# Shaping a nanobody against a QdtA cupin protein

The target is a sugar 3,4-ketoisomerase QdtA cupin domain-containing protein from Hymenobacter, possibly a single domain of it: MSMFINHESVQGKFEVIDSFAIPRRKEFYLIGLITEGLIQEGWHAHIPLNGSLTLAVKIERVEYVLKAQQEYPVLVIAAQDEELDLLLSLSVGSEQVIISTEGAE

The starting binder is a nanobody (VHH): QVQLQESGGGLVQAGGSLRLSCAASAADSSPFAMGWYRQAPGKERAAAAAALRHGGTLAADSVKGRFTISRDNAKNTVYLQMNSLKPEDTAVYYCAAKLSFRSPTSYWGQGTQVTVSS

In silico complex, binder last:
Amino acid sequence: MSMFINHESVQGKFEVIDSFAIPRRKEFYLIGLITEGLIQEGWHAHIPLNGSLTLAVKIERVEYVLKAQQEYPVLVIAAQDEELDLLLSLSVGSEQVIISTEGAE
Amino acid sequence: QVQLQESGGGLVQAGGSLRLSCAASAADSSPFAMGWYRQAPGKERAAAAAALRHGGTLAADSVKGRFTISRDNAKNTVYLQMNSLKPEDTAVYYCAAKLSFRSPTSYWGQGTQVTVSS
């Protein structure tokens, strides 16, 4: 079941390959591939959770890394304390994340 | 410990809007999460939307695009703006708060009835 996001705010789709945190930087990272559209700093990533719930988080910036001689976009999300613990507990990987200009709805 | 006071429910015609409010009476801490569950007649209570202390938001697919959640940490209050209401949104809406991520305990309000007539 796809997410229902208000209006045509959806700007892209991002397939997550891996995720990790750097707690002392208060940052959480999604490494993946842009499978549709665009990604941009200031937009939001919509991470699917159990069942029909979705977590919307702001993309603080986009970075690029080399991995196995291929360049991958990385979505950087500010997160600290218990919110970082939540993101780590999701074990995000091999998921399709919707990128939109809006937060939750 | 934490007491939750809901307001804003009522009767509205389909296509209309309502705004729910919920204030938490907590001493010095902003809860990790505050949000809304709803229970329609004959259904299990289900999460509708929630706001995290630091800006992340959660929403059920059934309400995305129609419901907007916001939170005022200074007042420990969460708001649910419900637009484009449908008869299937008829339910008792319960405010809930979770003080910390790892706490097993959620605090609940008494519930407010939302009725959407066709």

The site combines a helical stretch of the target (E82, E83, D85, L86 and S89) with strand residues (H46, L49, L53 through K58, I77 and A78) and loop residues (S52, Q80 and A104). Numbering runs sequentially along each chain and follows no antibody scheme.

All structures and binding outcomes here are computed predictions, not measurements. Each mutant is made from the best design so far, the incumbent, and compared with it. The first incumbent is the starting nanobody, which has no reliably predicted position on the target.

## The CDR3 loop

Does R102Y, in CDR3, reduce the binder's predicted hold on the target?

Result: Yes, the predicted hold is reduced. A flexible, positively charged side chain gives way to an aromatic one with a hydroxyl. Neither design settles convincingly on the target, so contacts cannot explain the difference. The starting design stays.

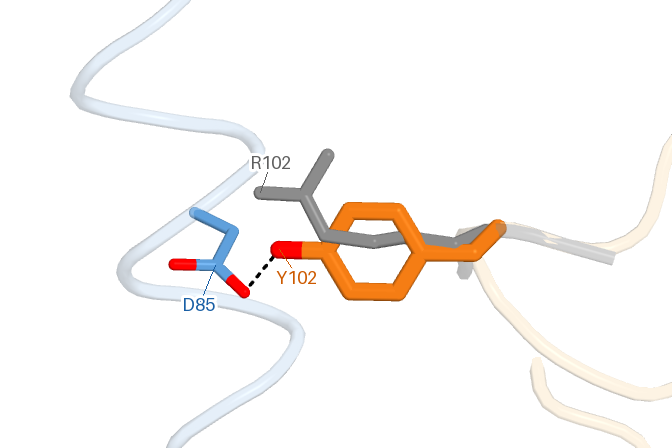
R102Y near target D85, with the old side chain in gray, the new one in orange and the target's residue in blue. Dashes in these pictures mark polar contacts in a single prediction; the description keeps to bonds found in a majority of the models.

Does R102S, at the same position, cost anything in predicted binding?

Result: Yes, predicted binding is lost. Serine removes both the charge and most of the side chain. Again there is no trustworthy pose to interpret, and the mutant is set aside.

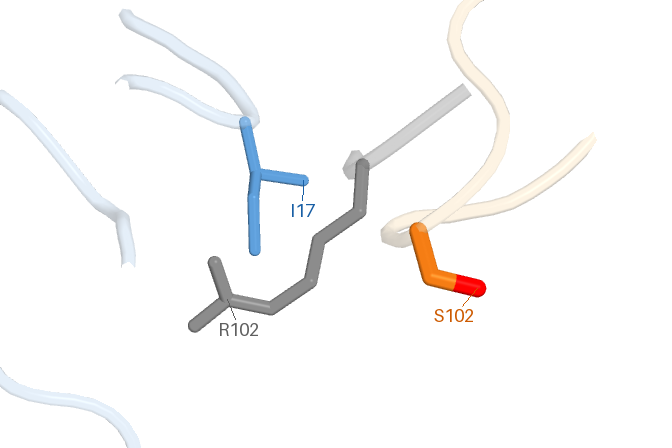
R102S near target I17, with the old binder laid onto the new pose.

Should the CDR3 mutant L99M be expected to bind worse than the incumbent?

Result: No, it is expected to bind better. The nanobody now takes up a definite position, although M99 itself only grazes target E82. That contact hardly explains the gain, so methionine may act indirectly, through the shape of the loop. L99M is carried forward.

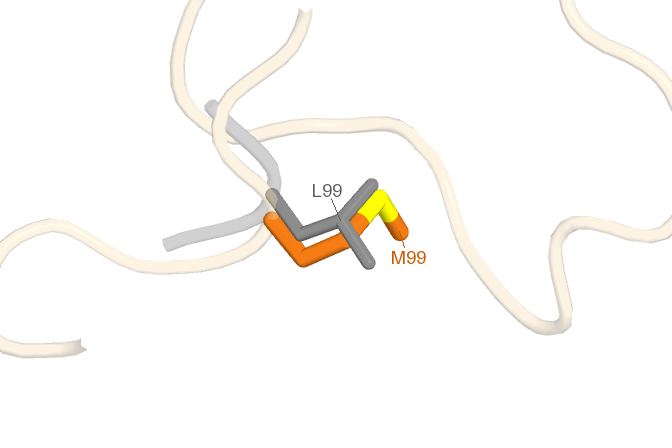
L99M, with no target residue close enough to be drawn.

## The target's helix and neighboring strand

Does F32Y/T57S, spanning CDR1 and CDR2, compromise predicted binding?

Result: Yes, it compromises predicted binding severely. In the incumbent, binder F32 lies against target E82, E83 and L86, while binder T57 makes a backbone-to-backbone hydrogen bond with target A56. The mutant adds a hydroxyl to the ring, takes a methyl from the threonine and no longer has a reliable pose. The effects of the two substitutions cannot be separated, and neither is kept.

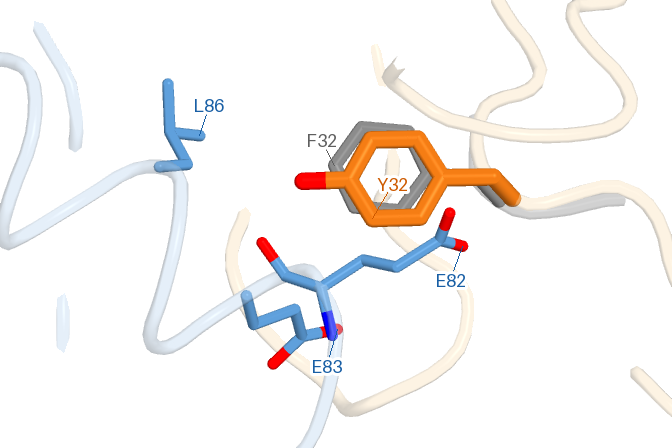
F32Y beside target E82, E83 and L86, with the mutant laid onto the earlier design's pose.

Say we engineer F32I into CDR1. Is the prediction a gain, a loss or no real change in binding?

Result: A large predicted loss. The contacts of binder F32 with target E82, E83 and L86 give way to an uncertain pose. Isoleucine is also hydrophobic, so shape probably matters: a flat phenyl ring can cover a leucine and the carbon stems of two glutamates in a way that a short, branched chain may not. F32 stays.

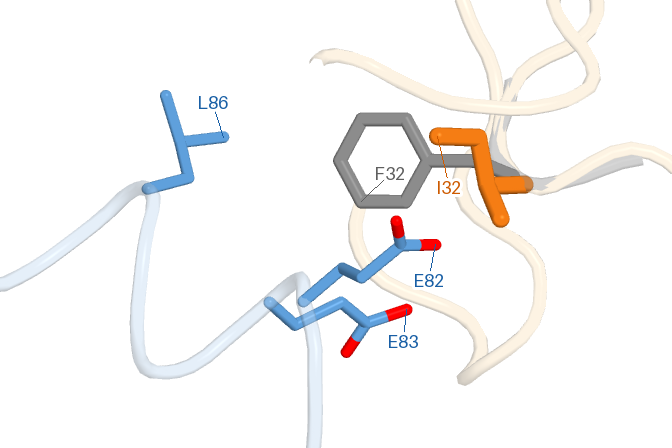
F32I beside target E82, E83 and L86, with the mutant laid onto the earlier design's pose.

Does R53K/L58Y, both in CDR2, loosen the binder's predicted hold?

Result: Yes, the predicted hold is greatly reduced. In the incumbent, binder R53 forms a salt bridge with target E82 and a hydrogen bond from its backbone to target E83, and binder L58 rests on target L55. The mutant cannot be placed with confidence. Lysine keeps the charge but changes its geometry, and tyrosine adds bulk, so either or both could be responsible. The pair is dropped.

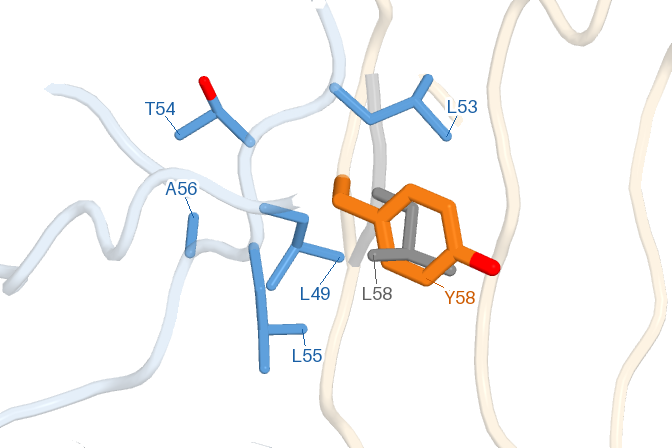
L58Y beside target L49, L53, T54, L55 and A56, with the mutant laid onto the earlier design's pose.

Does F101M, in CDR3, carry a cost in predicted binding?

Result: Yes, much of the predicted binding is lost. Binder F101 nestles against target E82, D85 and L86, and its backbone hydrogen-bonds to E82. With methionine, no dependable pose remains. A slender, flexible chain may fill this spot on the helix less securely. The incumbent is unchanged.

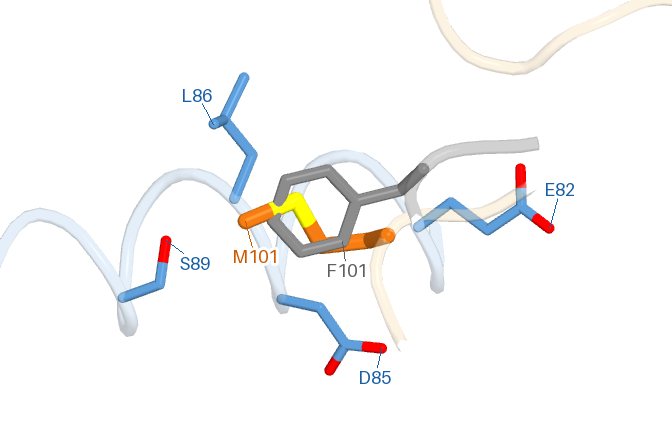
F101M beside target E82, D85, L86 and S89.

## CDR2 and its partner loops

Should the CDR2 mutant G55N be expected to bind worse than the incumbent?

Result: No, it is expected to bind far better. Binder G55 has no side chain and only brushes target E83. Asparagine packs against target V57 and K58 and hydrogen-bonds to the backbones of target K58 and A78, while its own backbone bonds to target E83.

An amide can both donate and accept hydrogen bonds, which suits exposed backbone groups. The gain probably comes from one residue engaging the strands and the helix together. G55N joins L99M in the incumbent.

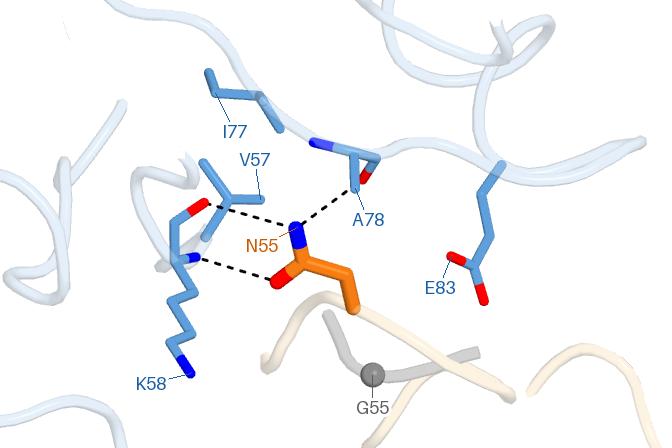
G55N among target V57, K58, I77, A78 and E83.

Does L58I/R102Y, spanning CDR2 and CDR3, compromise predicted binding?

Result: No, it is a predicted improvement. Binder L58 touches only target L55, whereas I58 reaches target L49, L53 and L55, a hydrophobic patch well suited to an aliphatic side chain. Binder R102 barely meets target E82, whereas Y102 lies against target E82 and D85 and hydrogen-bonds to D85.

Both substitutions add contacts, so neither can take sole credit, and both are carried forward. R102Y alone was unfavorable in the starting design, which suggests that its value depends on the rest of the binder.

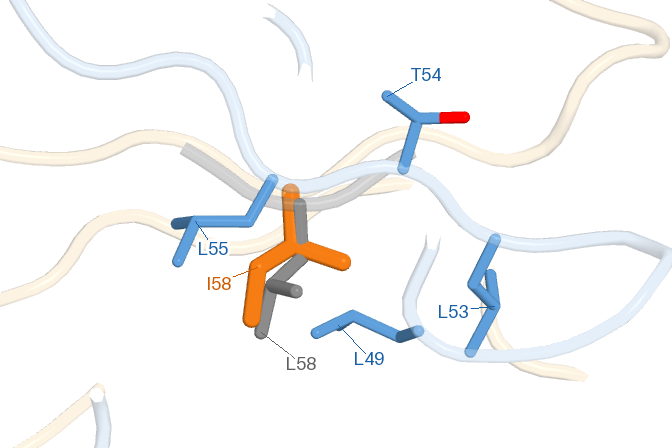
L58I beside target L49, L53, T54 and L55.

Say we introduce F32Y/T57M, in CDR1 and CDR2. Is the prediction a gain, a loss or no real change in binding?

Result: A predicted loss. Binder Y32 still touches target E82 and E83 but loses the contact F32 has with target L86. Binder M57 keeps the backbone bond to target A56 but gives up threonine's packing against target A104.

Elsewhere, binder L52 parts from target L86 and binder Y102 from target E82. Binder R53 gains a salt bridge to target E82, which the present incumbent lacks, but this does not appear to compensate. Both mutants containing F32Y fare worse, though neither isolates it. The pair is not kept.

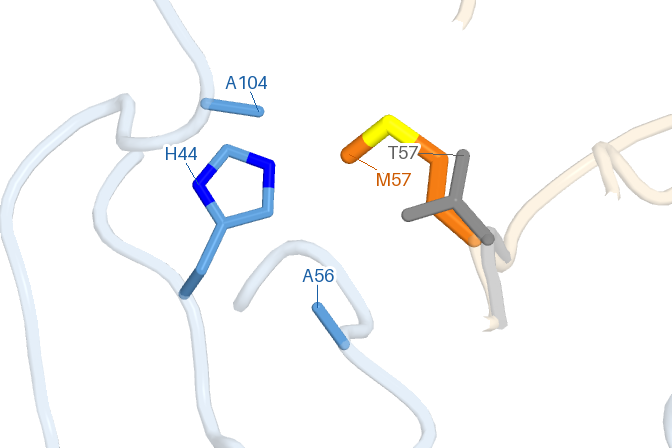
T57M beside target H44, A56 and A104.

## Along the face of the target's helix

Does L52W, in CDR2, reduce the binder's predicted hold?

Result: Yes, the predicted hold is sharply reduced. Binder L52 sits against target E83 and L86, and with tryptophan the pose becomes uncertain. The space probably calls for a close fit that the large, rigid indole cannot provide. L52 stays.

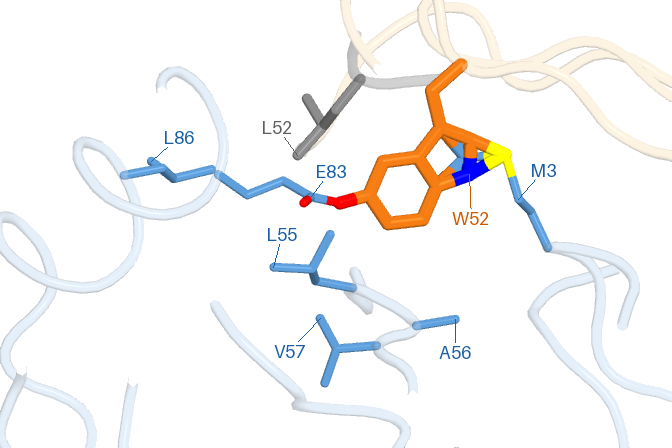
L52W among target M3, L55, A56, V57, E83 and L86.

Does K98R, in CDR3, cost anything in predicted binding?

Result: No cost; predicted binding holds about level. Neither lysine nor arginine makes a lasting contact with the target here, and the positive charge is preserved, which is consistent with a neutral outcome. The incumbent retains K98.

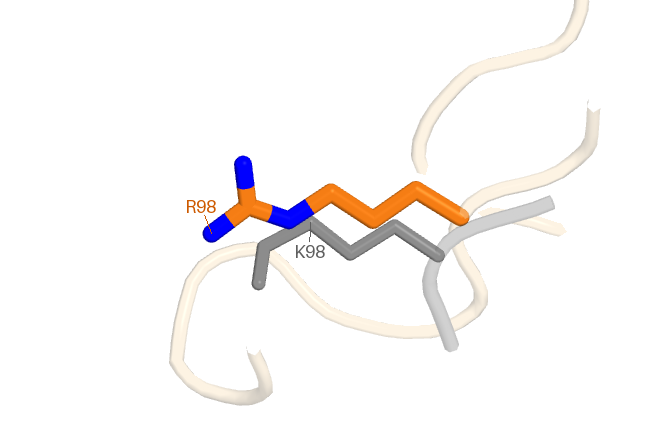
K98R, with no target residue close enough to be drawn.

Should the CDR3 mutant Y102F be expected to bind worse than the incumbent?

Result: Yes, it is expected to bind far worse. Binder F102 still lies against target E82 and D85, but the hydrogen bond to D85 disappears and the pose shifts. Only a hydroxyl has been removed, so that group probably helps hold the loop in place on the acidic helix. Y102 stays.

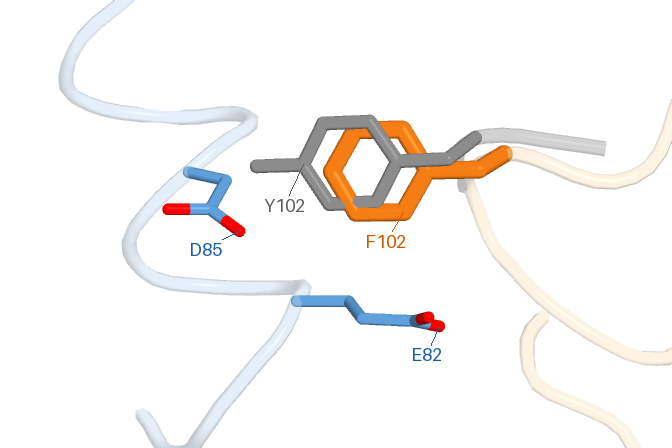
Y102F beside target E82 and D85.

Does L52Y, in CDR2, compromise predicted binding?

Result: Yes, it compromises predicted binding heavily. The packing of binder L52 on target E83 and L86 is replaced by an unreliable pose. Like tryptophan, tyrosine may be too large or too rigid for the space. The mutant is discarded.

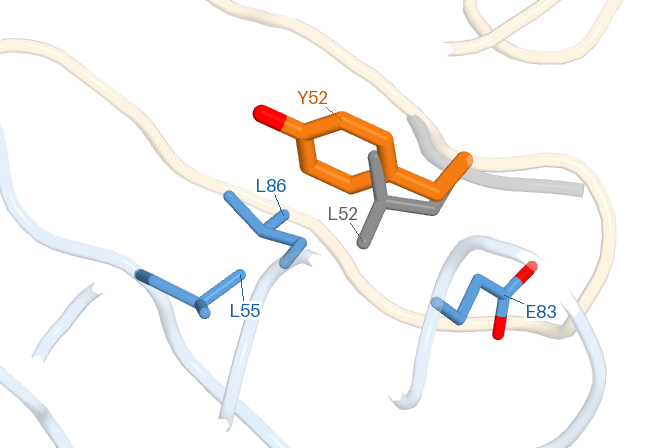
L52Y beside target L55, E83 and L86, with the mutant laid onto the earlier design's pose.

Say we put F101L into CDR3. Is the prediction a gain, a loss or no real change in binding?

Result: No real change is predicted. Binder L101 keeps both the backbone hydrogen bond to target E82 and the packing on target E82, D85 and L86, so a ring seems unnecessary here. Branched leucine may mimic phenylalanine better than methionine does, although methionine was tried in an earlier incumbent. With nothing gained, F101 stays.

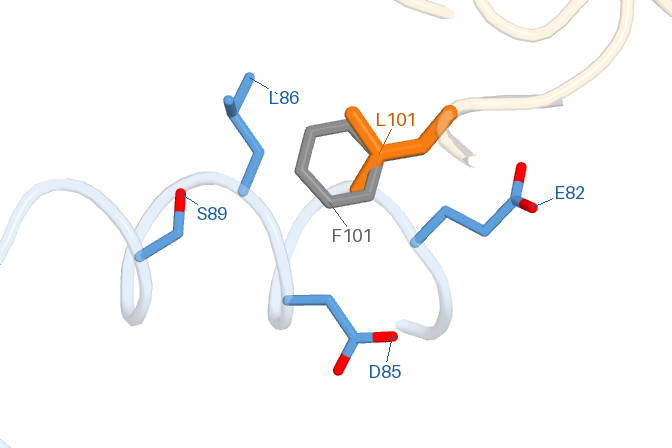
F101L beside target E82, D85, L86 and S89.

Does L52T, in CDR2, weaken the binder's predicted hold?

Result: Yes, the predicted hold is much weaker. Threonine is shorter and more polar than leucine, and the mutant has no dependable pose. It may fall short of target E83 and L86, which binder L52 reaches. Since larger residues also fare badly, the position appears to need leucine's particular size and shape. L52 is retained.

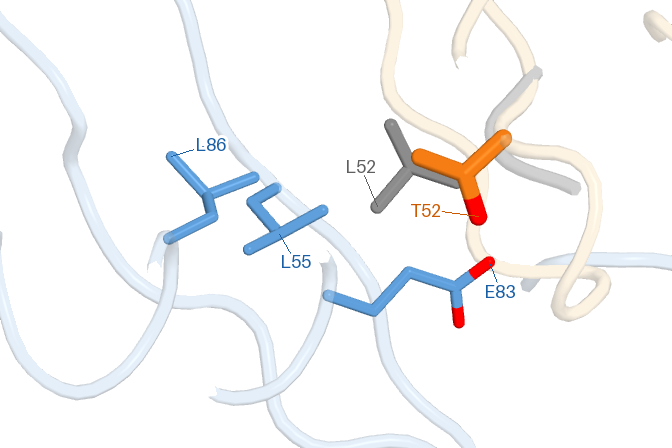
L52T beside target L55, E83 and L86, with the mutant laid onto the earlier design's pose.

## What this target wants from a binder

The best design overall carries G55N/L58I/L99M/R102Y. It has a confidently modelled interface and is predicted to bind far better than the starting nanobody.

Its sequence is: QVQLQESGGGLVQAGGSLRLSCAASAADSSPFAMGWYRQAPGKERAAAAAALRHNGTIAADSVKGRFTISRDNAKNTVYLQMNSLKPEDTAVYYCAAKMSFYSPTSYWGQGTQVTVSS

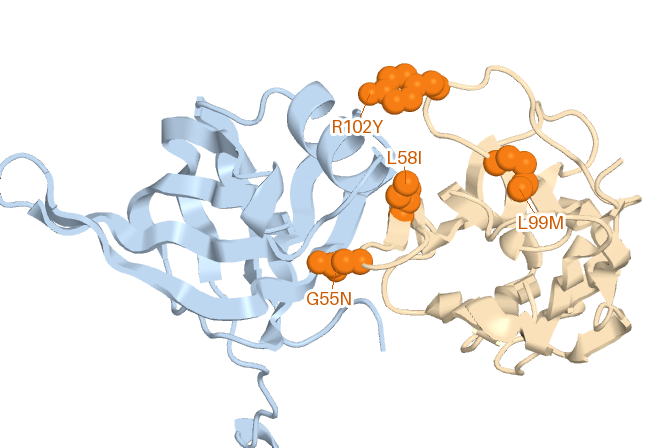
The whole final complex, with the target in pale blue, the binder in pale orange and the side chains that differ from the start as orange spheres.

On the helix, the predictions favor close-fitting nonpolar side chains around target L86: phenylalanine at binder position 32, leucine at 52, and phenylalanine or leucine at 101. The neighboring acids take hydrogen bonds, with binder S100 and the F101 backbone bonding to target E82, binder H54 and the R53 and N55 backbones to target E83, and binder Y102 to target D85. Methionine is favored at binder position 99, for reasons the contacts leave open.

Along the strand, the modelled binder pairs backbone to backbone, joining its T57, A59 and D61 to target A56, T54 and S52 respectively. The predictions favor asparagine at binder position 55 to reach the backbones of target K58 and A78. Binder I58 covers target L49, L53 and L55, although its benefit is seen only together with Y102.

The predictions argue against tryptophan, tyrosine or threonine at binder position 52, isoleucine at 32, methionine at 101 and removal of the Y102 hydroxyl. They also disfavor F32Y/T57S, F32Y/T57M and R53K/L58Y as pairs. Overall, they favor well-matched shapes and precisely placed hydrogen bonds across both helix and strand.